User: The target is bacterial cyclic pyranopterin monophosphate synthase: MELSHVDENGAKMVDVGEKSATKRTAVARGEIKTKPETIILLTNKETPKGDVLNTARVAGIMAAKNTSSLIPMCHNVPLDNVKIEFEIGRDKVVVTATAVATYKTGVEMEALVAVSVASLTIYDMLKAVDKSMVIGEICLLKKEGGKSGIYERV
The starting minibinder is: GKLKANAKIAALAIFLIARLLAGGAIESFLKAKDRFIRIFEDAADREEDPVRRERYRKAAEALKQIKDDEPPKDPGKILEPLIELLN

Computed backbone of the complex, before any changes:
């Protein structure tokens, strides 16, 4: 295992001054497990706090663009696009974020942060009707554009 | 690209709109609507990229279509045209 953010003297940001900018894409996924009743309220737009999913989309996109403020070892990456999609299951919401940039480092952390904050926003807006929700299974699905080539989760 | 002050102000306006709508504060949103419109119009006037400039103008126009005496039935649709500004 190689820890690019750590050396013998402790944590260190990746030096990107010598790398060329390339197109970088990352896809992350997470889910919020809910009661089925919570999903019914969500799909009927009868939640107490307005449009949950579009609010979560705004929050996730803004968080991705501010990832360097949240994750100390991440560079400030100017993102070309962040797309957040939701899949509504019977007792869950699946959140998928795609981040794209032309930059010297990958954007997997931006995609993961987008999923995380969108999920927290869904939790916050629905917690009055379902305190039992579980945010989980946050992971990277796909990464393209770095020297490592393509990563895809099986 | 570098983030200009007008783009930061526009992003904060979108966040505030989202908070007002999420809190059910439709009347507060309607009372502040002209201020949000001006923010997007000012951002369009200062934006050098024609694609982003047109996005700001479309956002301002979308808010102008919301009548002050006829609140939208689906407040979440207010955010849909604004999300492009975040990208």
């Amino acid at each position: 295992m190689e820890l690019s953010h750590v050396d013998e003297n402790g944590a260190k940001m990746v030096d990107v001054g010598e790398k060329s900018a390339t197109k970088r894409t990352a896809v992350a996924r997470g889910e919020i497990k809910t009661k089925p009743e919570t999903i019914i309220l969500l799909t009927n737009k009868e939640t107490p706090k307005g449009d949950v999913l579009n609010t979560a989309r705004v929050a996730g996109i803004m968080a991705a663009k501010n990832t360097s403020s949240l994750i100390p070892m991440c560079h400030n990456v100017p993102l070309d696009n962040v797309k957040i999609e939701f899949e509504i299951g019977r007792d869950k919401v699946v959140v998928t974020a795609t981040a794209v940039a032309t930059y010297k480092t990958g954007v997997e952390m931006e995609a993961l942060v987008a999923v995380s904050v969108a999920s927290l926003t869904i939790y916050d807006m629905l917690k009055a009707v379902d305190k039992s929700m579980v945010i989980g299974e946050i992971c990277l699905l796909k990464k393209e554009g770095g020297k490592s080539g393509i990563y895809e989760r099986v | 690209g570098k983030l200009k002050a007008n783009a930061k102000i526009a992003a904060l306006a979108i966040f505030l709109i989202a908070r007002l709508l999420a809190g059910g504060a439709i009347e507060s949103f309607l009372k502040a609507k002209d201020r949000f419109i001006r923010i997007f119009e000012d951002a369009a006037d200062r934006e050098e990229d024609p694609v982003r400039r047109e996005r700001y103008r479309k956002a301002a126009e979308a808010l102008k279509q919301i009548k002050d005496d006829e609140p939208p039935k689906d407040p979440g649709k207010i955010l849909e045209p604004l999300i492009e500004l975040l990208n």

Model: All structures and binding effects here are computed rather than measured.

User: The first round is A11->E, in binder helix 1. The start has no reliable docking pose, so A11 has no clear partners. Which binds more tightly, variant or start?

Model: The variant, by a wide predicted margin, so it becomes the running best. E11 packs against target M62 and forms a salt bridge with K65. That charge pairing probably helps fix the binder in place.

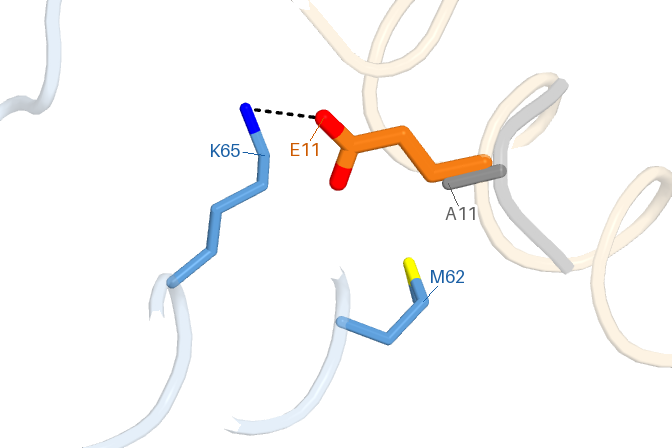
A11->E beside target M62 and K65, with the old side chain gray, the new one orange and target residues blue. The close-ups each come from a single predicted structure, whose polar contacts are dashed; the description keeps to bonds found in a majority of the models.

User: Next come E11->K and F15->S. E11 pairs with target K65, while F15 grazes V58 and M62. Should I worry about binding?

Model: Yes, it is predicted to worsen sharply. K11 puts a positive charge near target K65, S15 only brushes M62, and binder I14 loses its packing on V58. Repulsion and lost hydrophobic surface may both contribute.

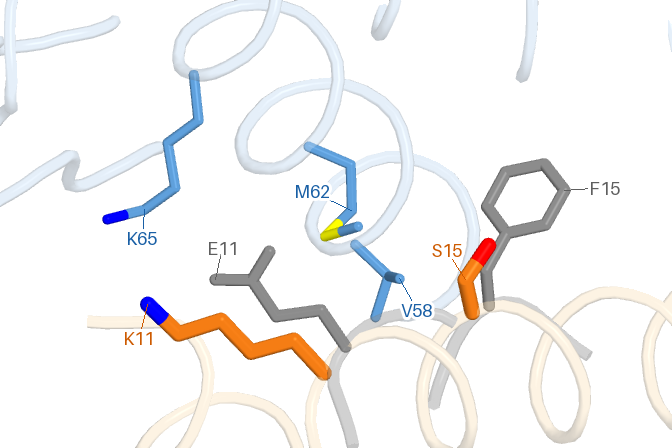
E11->K and F15->S with target V58, M62 and K65.

User: What happens with A18->F plus I83->H? A18 rests on target V58, and I83, in binder helix 4, lies against N54, R57 and V58.

Model: Predicted binding gets much weaker, and no dependable pose remains. Phenylalanine may crowd V58, or polar histidine may be a poor substitute for isoleucine, but the pair cannot be separated.

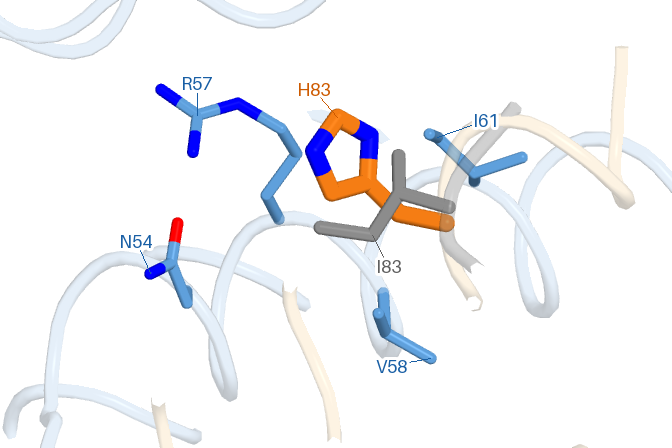
I83->H with target N54, R57, V58 and I61.

User: L79->Y, where the helix 4 leucine packs against target N54: good idea or bad?

Model: Neither, really. Predicted binding holds about steady, and L79 stays. Tyrosine touches target D51, N54 and V58 and hydrogen bonds to T55. However, binder E11 loses its M62 packing and binder D74 its salt bridge with K45, so gains and losses may cancel.

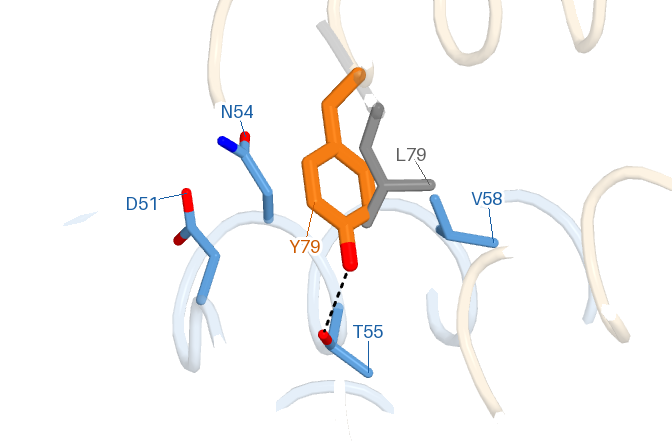
L79->Y with target D51, N54, T55 and V58.

User: Now E11->S with K77->S. E11 contacts target M62 and K65, and K77 has no lasting partner. Does the variant or the running best bind more tightly?

Model: The running best, in the predictions. S11 hardly reaches target M62 and has no salt bridge, while S77 makes no steady contact. Losing the charge pair is the likelier cause, though neither edit is tested alone.

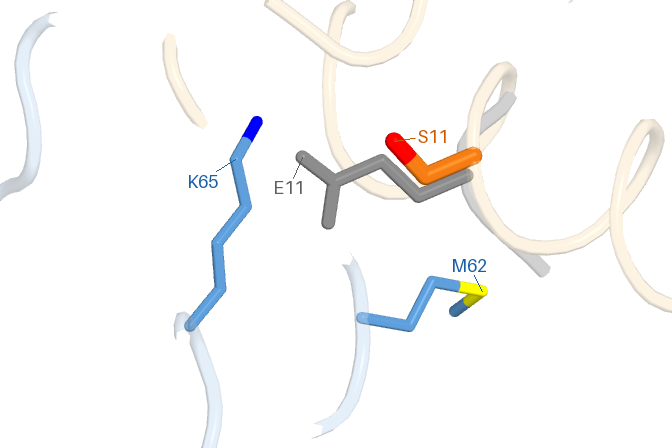
E11->S with target M62 and K65.

User: F15 only skims target V58 and M62. Could F15->I hurt binding?

Model: Yes, binding is predicted to worsen, even though I15 packs against M62. The contacts don't explain this. Possibly the branched side chain suits the helix less well than phenylalanine.

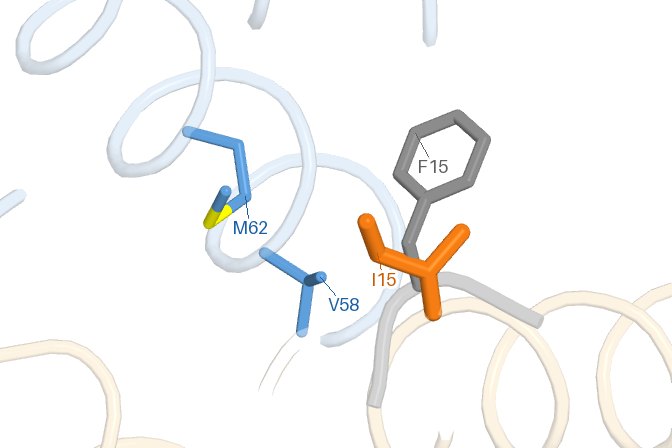
F15->I with target V58 and M62.

User: L86, in helix 4, sits against target V58, I61 and M62, and its backbone hydrogen bonds to K65. What happens with L86->G?

Model: Modelled binding falls steeply, and the pose becomes uncertain. Glycine leaves nothing to cover that hydrophobic patch and may also loosen the helix. This lone edit points to L86 as an anchor.

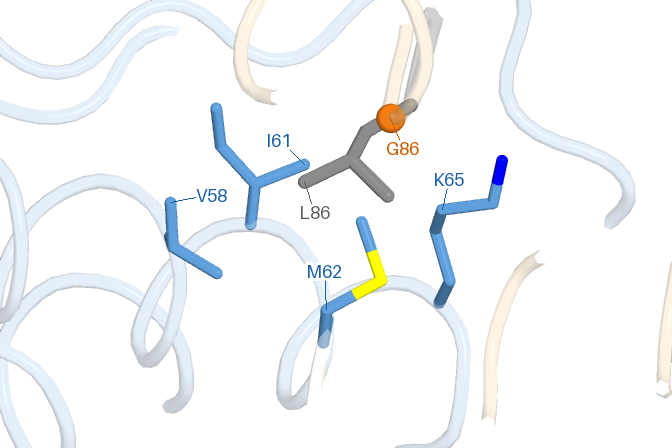
L86->G with target V58, I61, M62 and K65.

User: How about L79->A, shortening the leucine on target N54? Good or bad?

Model: Bad, as predicted binding drops. A79 still touches N54, but binder D74 loses its salt bridge with target K45. The tolerated tyrosine loses that bridge too, so the difference may be that alanine offers too little bulk to compensate.

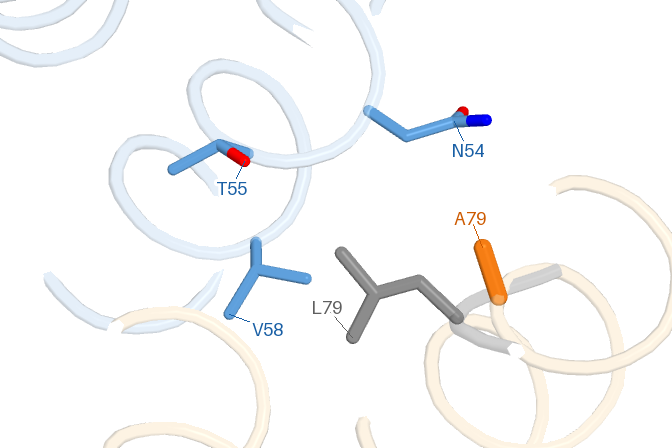
L79->A with target N54, T55 and V58.

User: A22, in helix 1, packs against target M125. Compare A22->Y with the running best: which binds more tightly?

Model: The running best is predicted to, by far. Y22 contacts target K49, D124 and M125 and hydrogen bonds to D124. Elsewhere, binder E11 gains packing on K65, while binder K77 ends up near the like-charged K45. The ring may shift the binder unfavorably despite its added contacts.

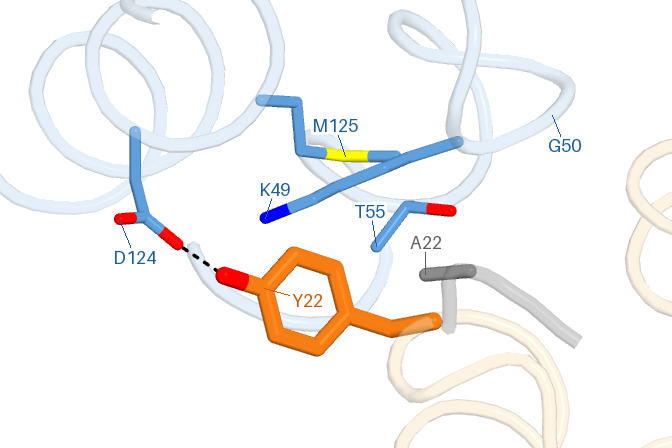
A22->Y with target K49, G50, T55, D124 and M125.

User: Should I worry about F15->E with A18->I? F15 lightly touches target V58 and M62, and A18 packs against V58.

Model: Yes, predicted binding is far weaker, with no trustworthy pose. A charge beside hydrophobic residues could be costly, as could extra bulk at binder position 18. Either or both may be responsible.

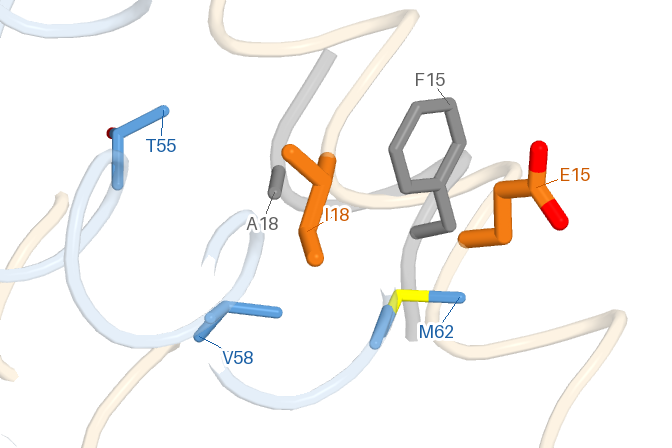
F15->E and A18->I with target T55, V58 and M62.

User: What do L21->G and G76->N do together? L21 brushes target G50, and G76 grazes D51 and N54.

Model: They greatly weaken computed binding and leave the docking unresolved. Glycine might destabilize binder helix 1, while asparagine might not fit where helix 4 approaches the target. The old contacts are too light to settle it.

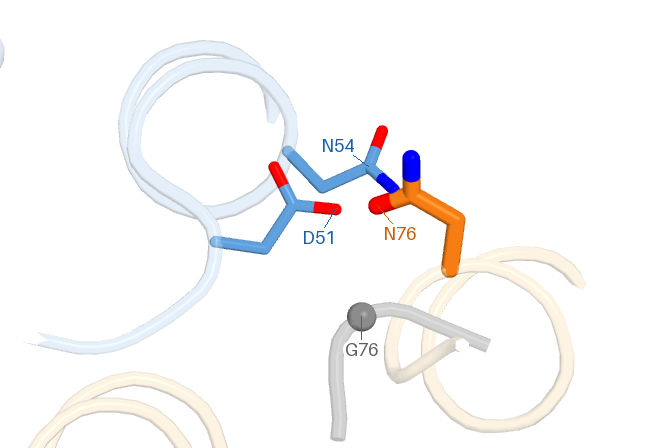
G76->N near target D51 and N54, with the variant overlaid on the earlier design's pose.

User: I83->Q plus N87->W: good idea or bad? I83 packs against target N54, R57 and V58. N87, the binder's last residue, touches N81 and hydrogen bonds to the V82 backbone.

Model: Bad. Predicted binding drops heavily, and no reliable pose emerges. As with histidine earlier, a polar residue at binder position 83 accompanies a large loss, but the bulky tryptophan could also be responsible.

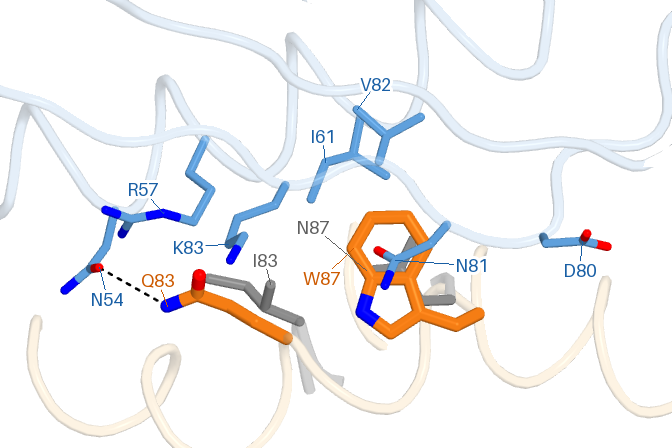
I83->Q and N87->W with target N54, R57, I61, D80, N81, V82 and K83.

User: Next are G24->L and N87->Q. G24, in a binder loop, has no steady partner, and N87 contacts target N81 and V82. Is the variant or the running best tighter?

Model: The variant is predicted to bind better, and both edits carry forward into the new running best. L24 packs against target K49, plausibly along the lysine's hydrocarbon stretch. Q87 makes a backbone-to-backbone hydrogen bond with V82, on a target strand. Neither edit can take the credit alone.

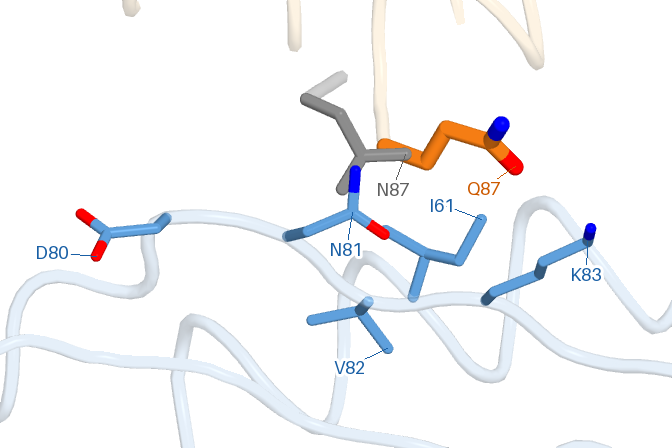
N87->Q with target I61, D80, N81, V82 and K83.

User: A22 now packs against target T55 and M125, with a backbone hydrogen bond to G50, and L79 still touches N54. Might A22->G with L79->Y wreck binding?

Model: Yes, a large loss is predicted. G22 merely skims target K49, G50, D51, T55 and M125. Y79 contacts D51, N54, T55 and V58, hydrogen bonding to T55. The binder also loses D74's salt bridge with K45, G76's backbone hydrogen bond to N54 and L86's packing on M62. Tyrosine was tolerated in the earlier design, which makes glycine the likelier cause.

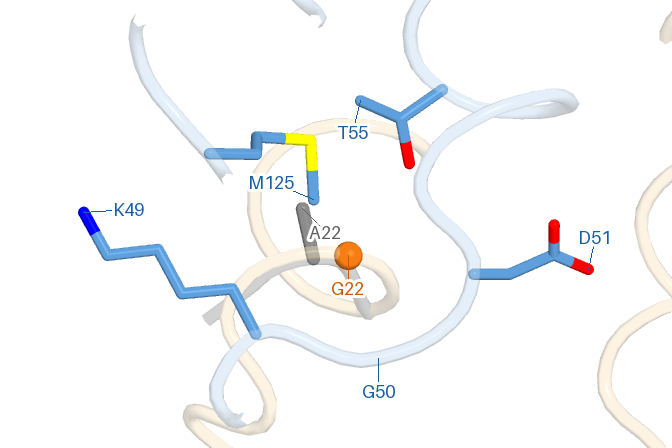
A22->G with target K49, G50, D51, T55 and M125.

User: What happens with A22->G alone, changing just that residue against target G50, T55 and M125?

Model: Predicted binding again gets much weaker, this time without a dependable pose. The glycine edit is therefore enough by itself. Alanine's methyl group probably fills a small space while steadying the helix.

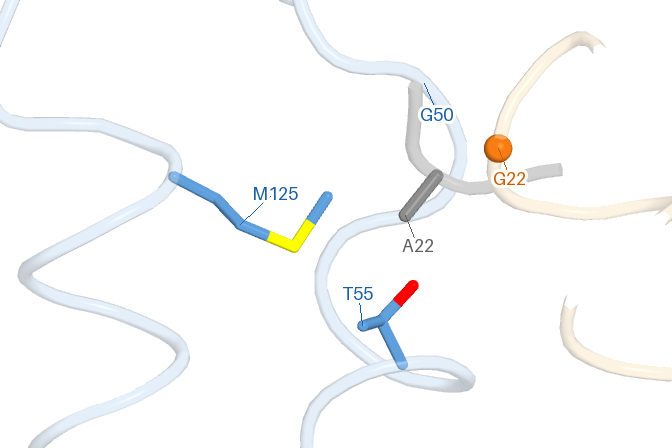
A22->G with target G50, T55 and M125.

User: In the running best, F15 packs against target M62. Is F15->A a good idea or a bad one?

Model: Bad, since modelled binding drops. A15 still touches M62, so the contacts offer little explanation. With isoleucine also falling short, the ring's broad surface may matter.

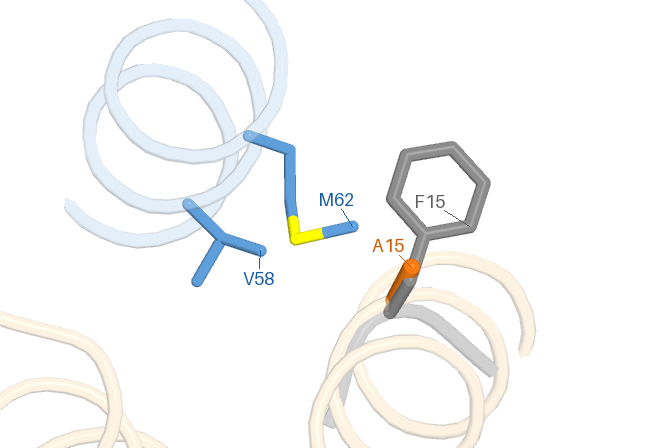
F15->A with target V58 and M62.

User: Compare A22->V plus E80->P with the running best. A22 meets target G50, T55 and M125, while E80 just brushes N54. Which binds more tightly?

Model: The running best, by a large predicted margin, and the variant has no reliable pose. Valine may crowd a tight site, and proline may disrupt binder helix 4. Their effects cannot be told apart.

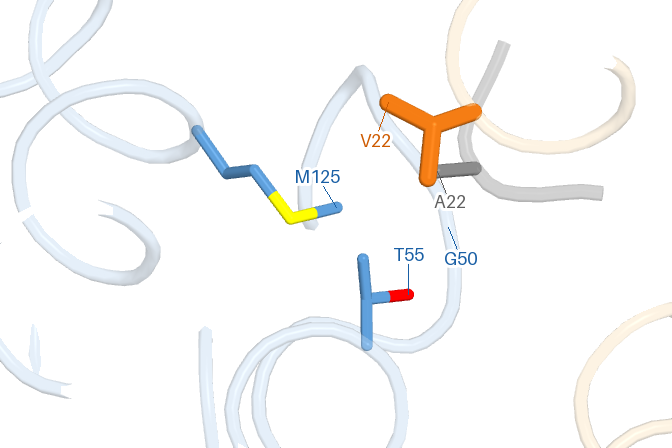
A22->V with target G50, T55 and M125.

User: Which design is best overall, and what does this target want?

Model: The best carries A11->E, G24->L and N87->Q. It has a confidently modelled interface and is predicted to bind far better than the start: GKLKANAKIAELAIFLIARLLAGLAIESFLKAKDRFIRIFEDAADREEDPVRRERYRKAAEALKQIKDDEPPKDPGKILEPLIELLQ

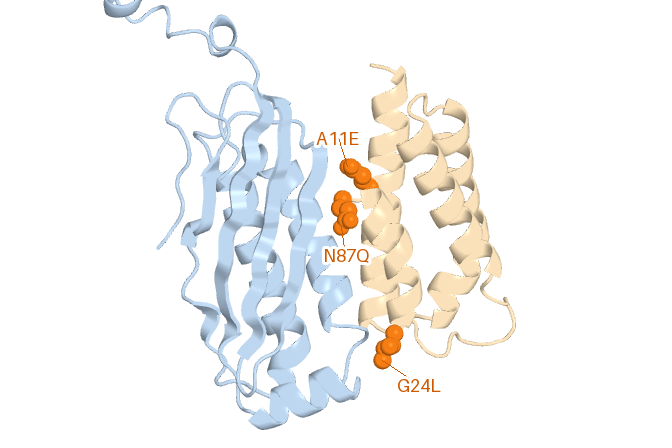
The final complex, with the target pale blue, the binder pale orange and side chains that differ from the start as orange spheres.

The predictions favor hydrophobic cover for the target's helical face around V58, I61 and M62, supplied by binder I14, F15, A18, I83 and L86. Single edits support keeping leucine at 86 and phenylalanine at 15. Beside this patch, binder position 11 favors an acidic side chain that pairs with target K65.

Binder position 22 favors alanine against target T55 and M125, with both glycine and tyrosine faring far worse. Position 79 prefers some bulk against target N54, either leucine or tyrosine. At the edges, the favored design places L24 on target K49, D74 by K45, and the backbones of G76 and Q87 against N54 and V82, though these contributions are not isolated.

The predictions argue against glycine at binder positions 22 and 86 and alanine at 15 and 79. On evidence from paired edits only, they also discourage lysine or serine at 11, larger residues at 18 and polar residues at 83.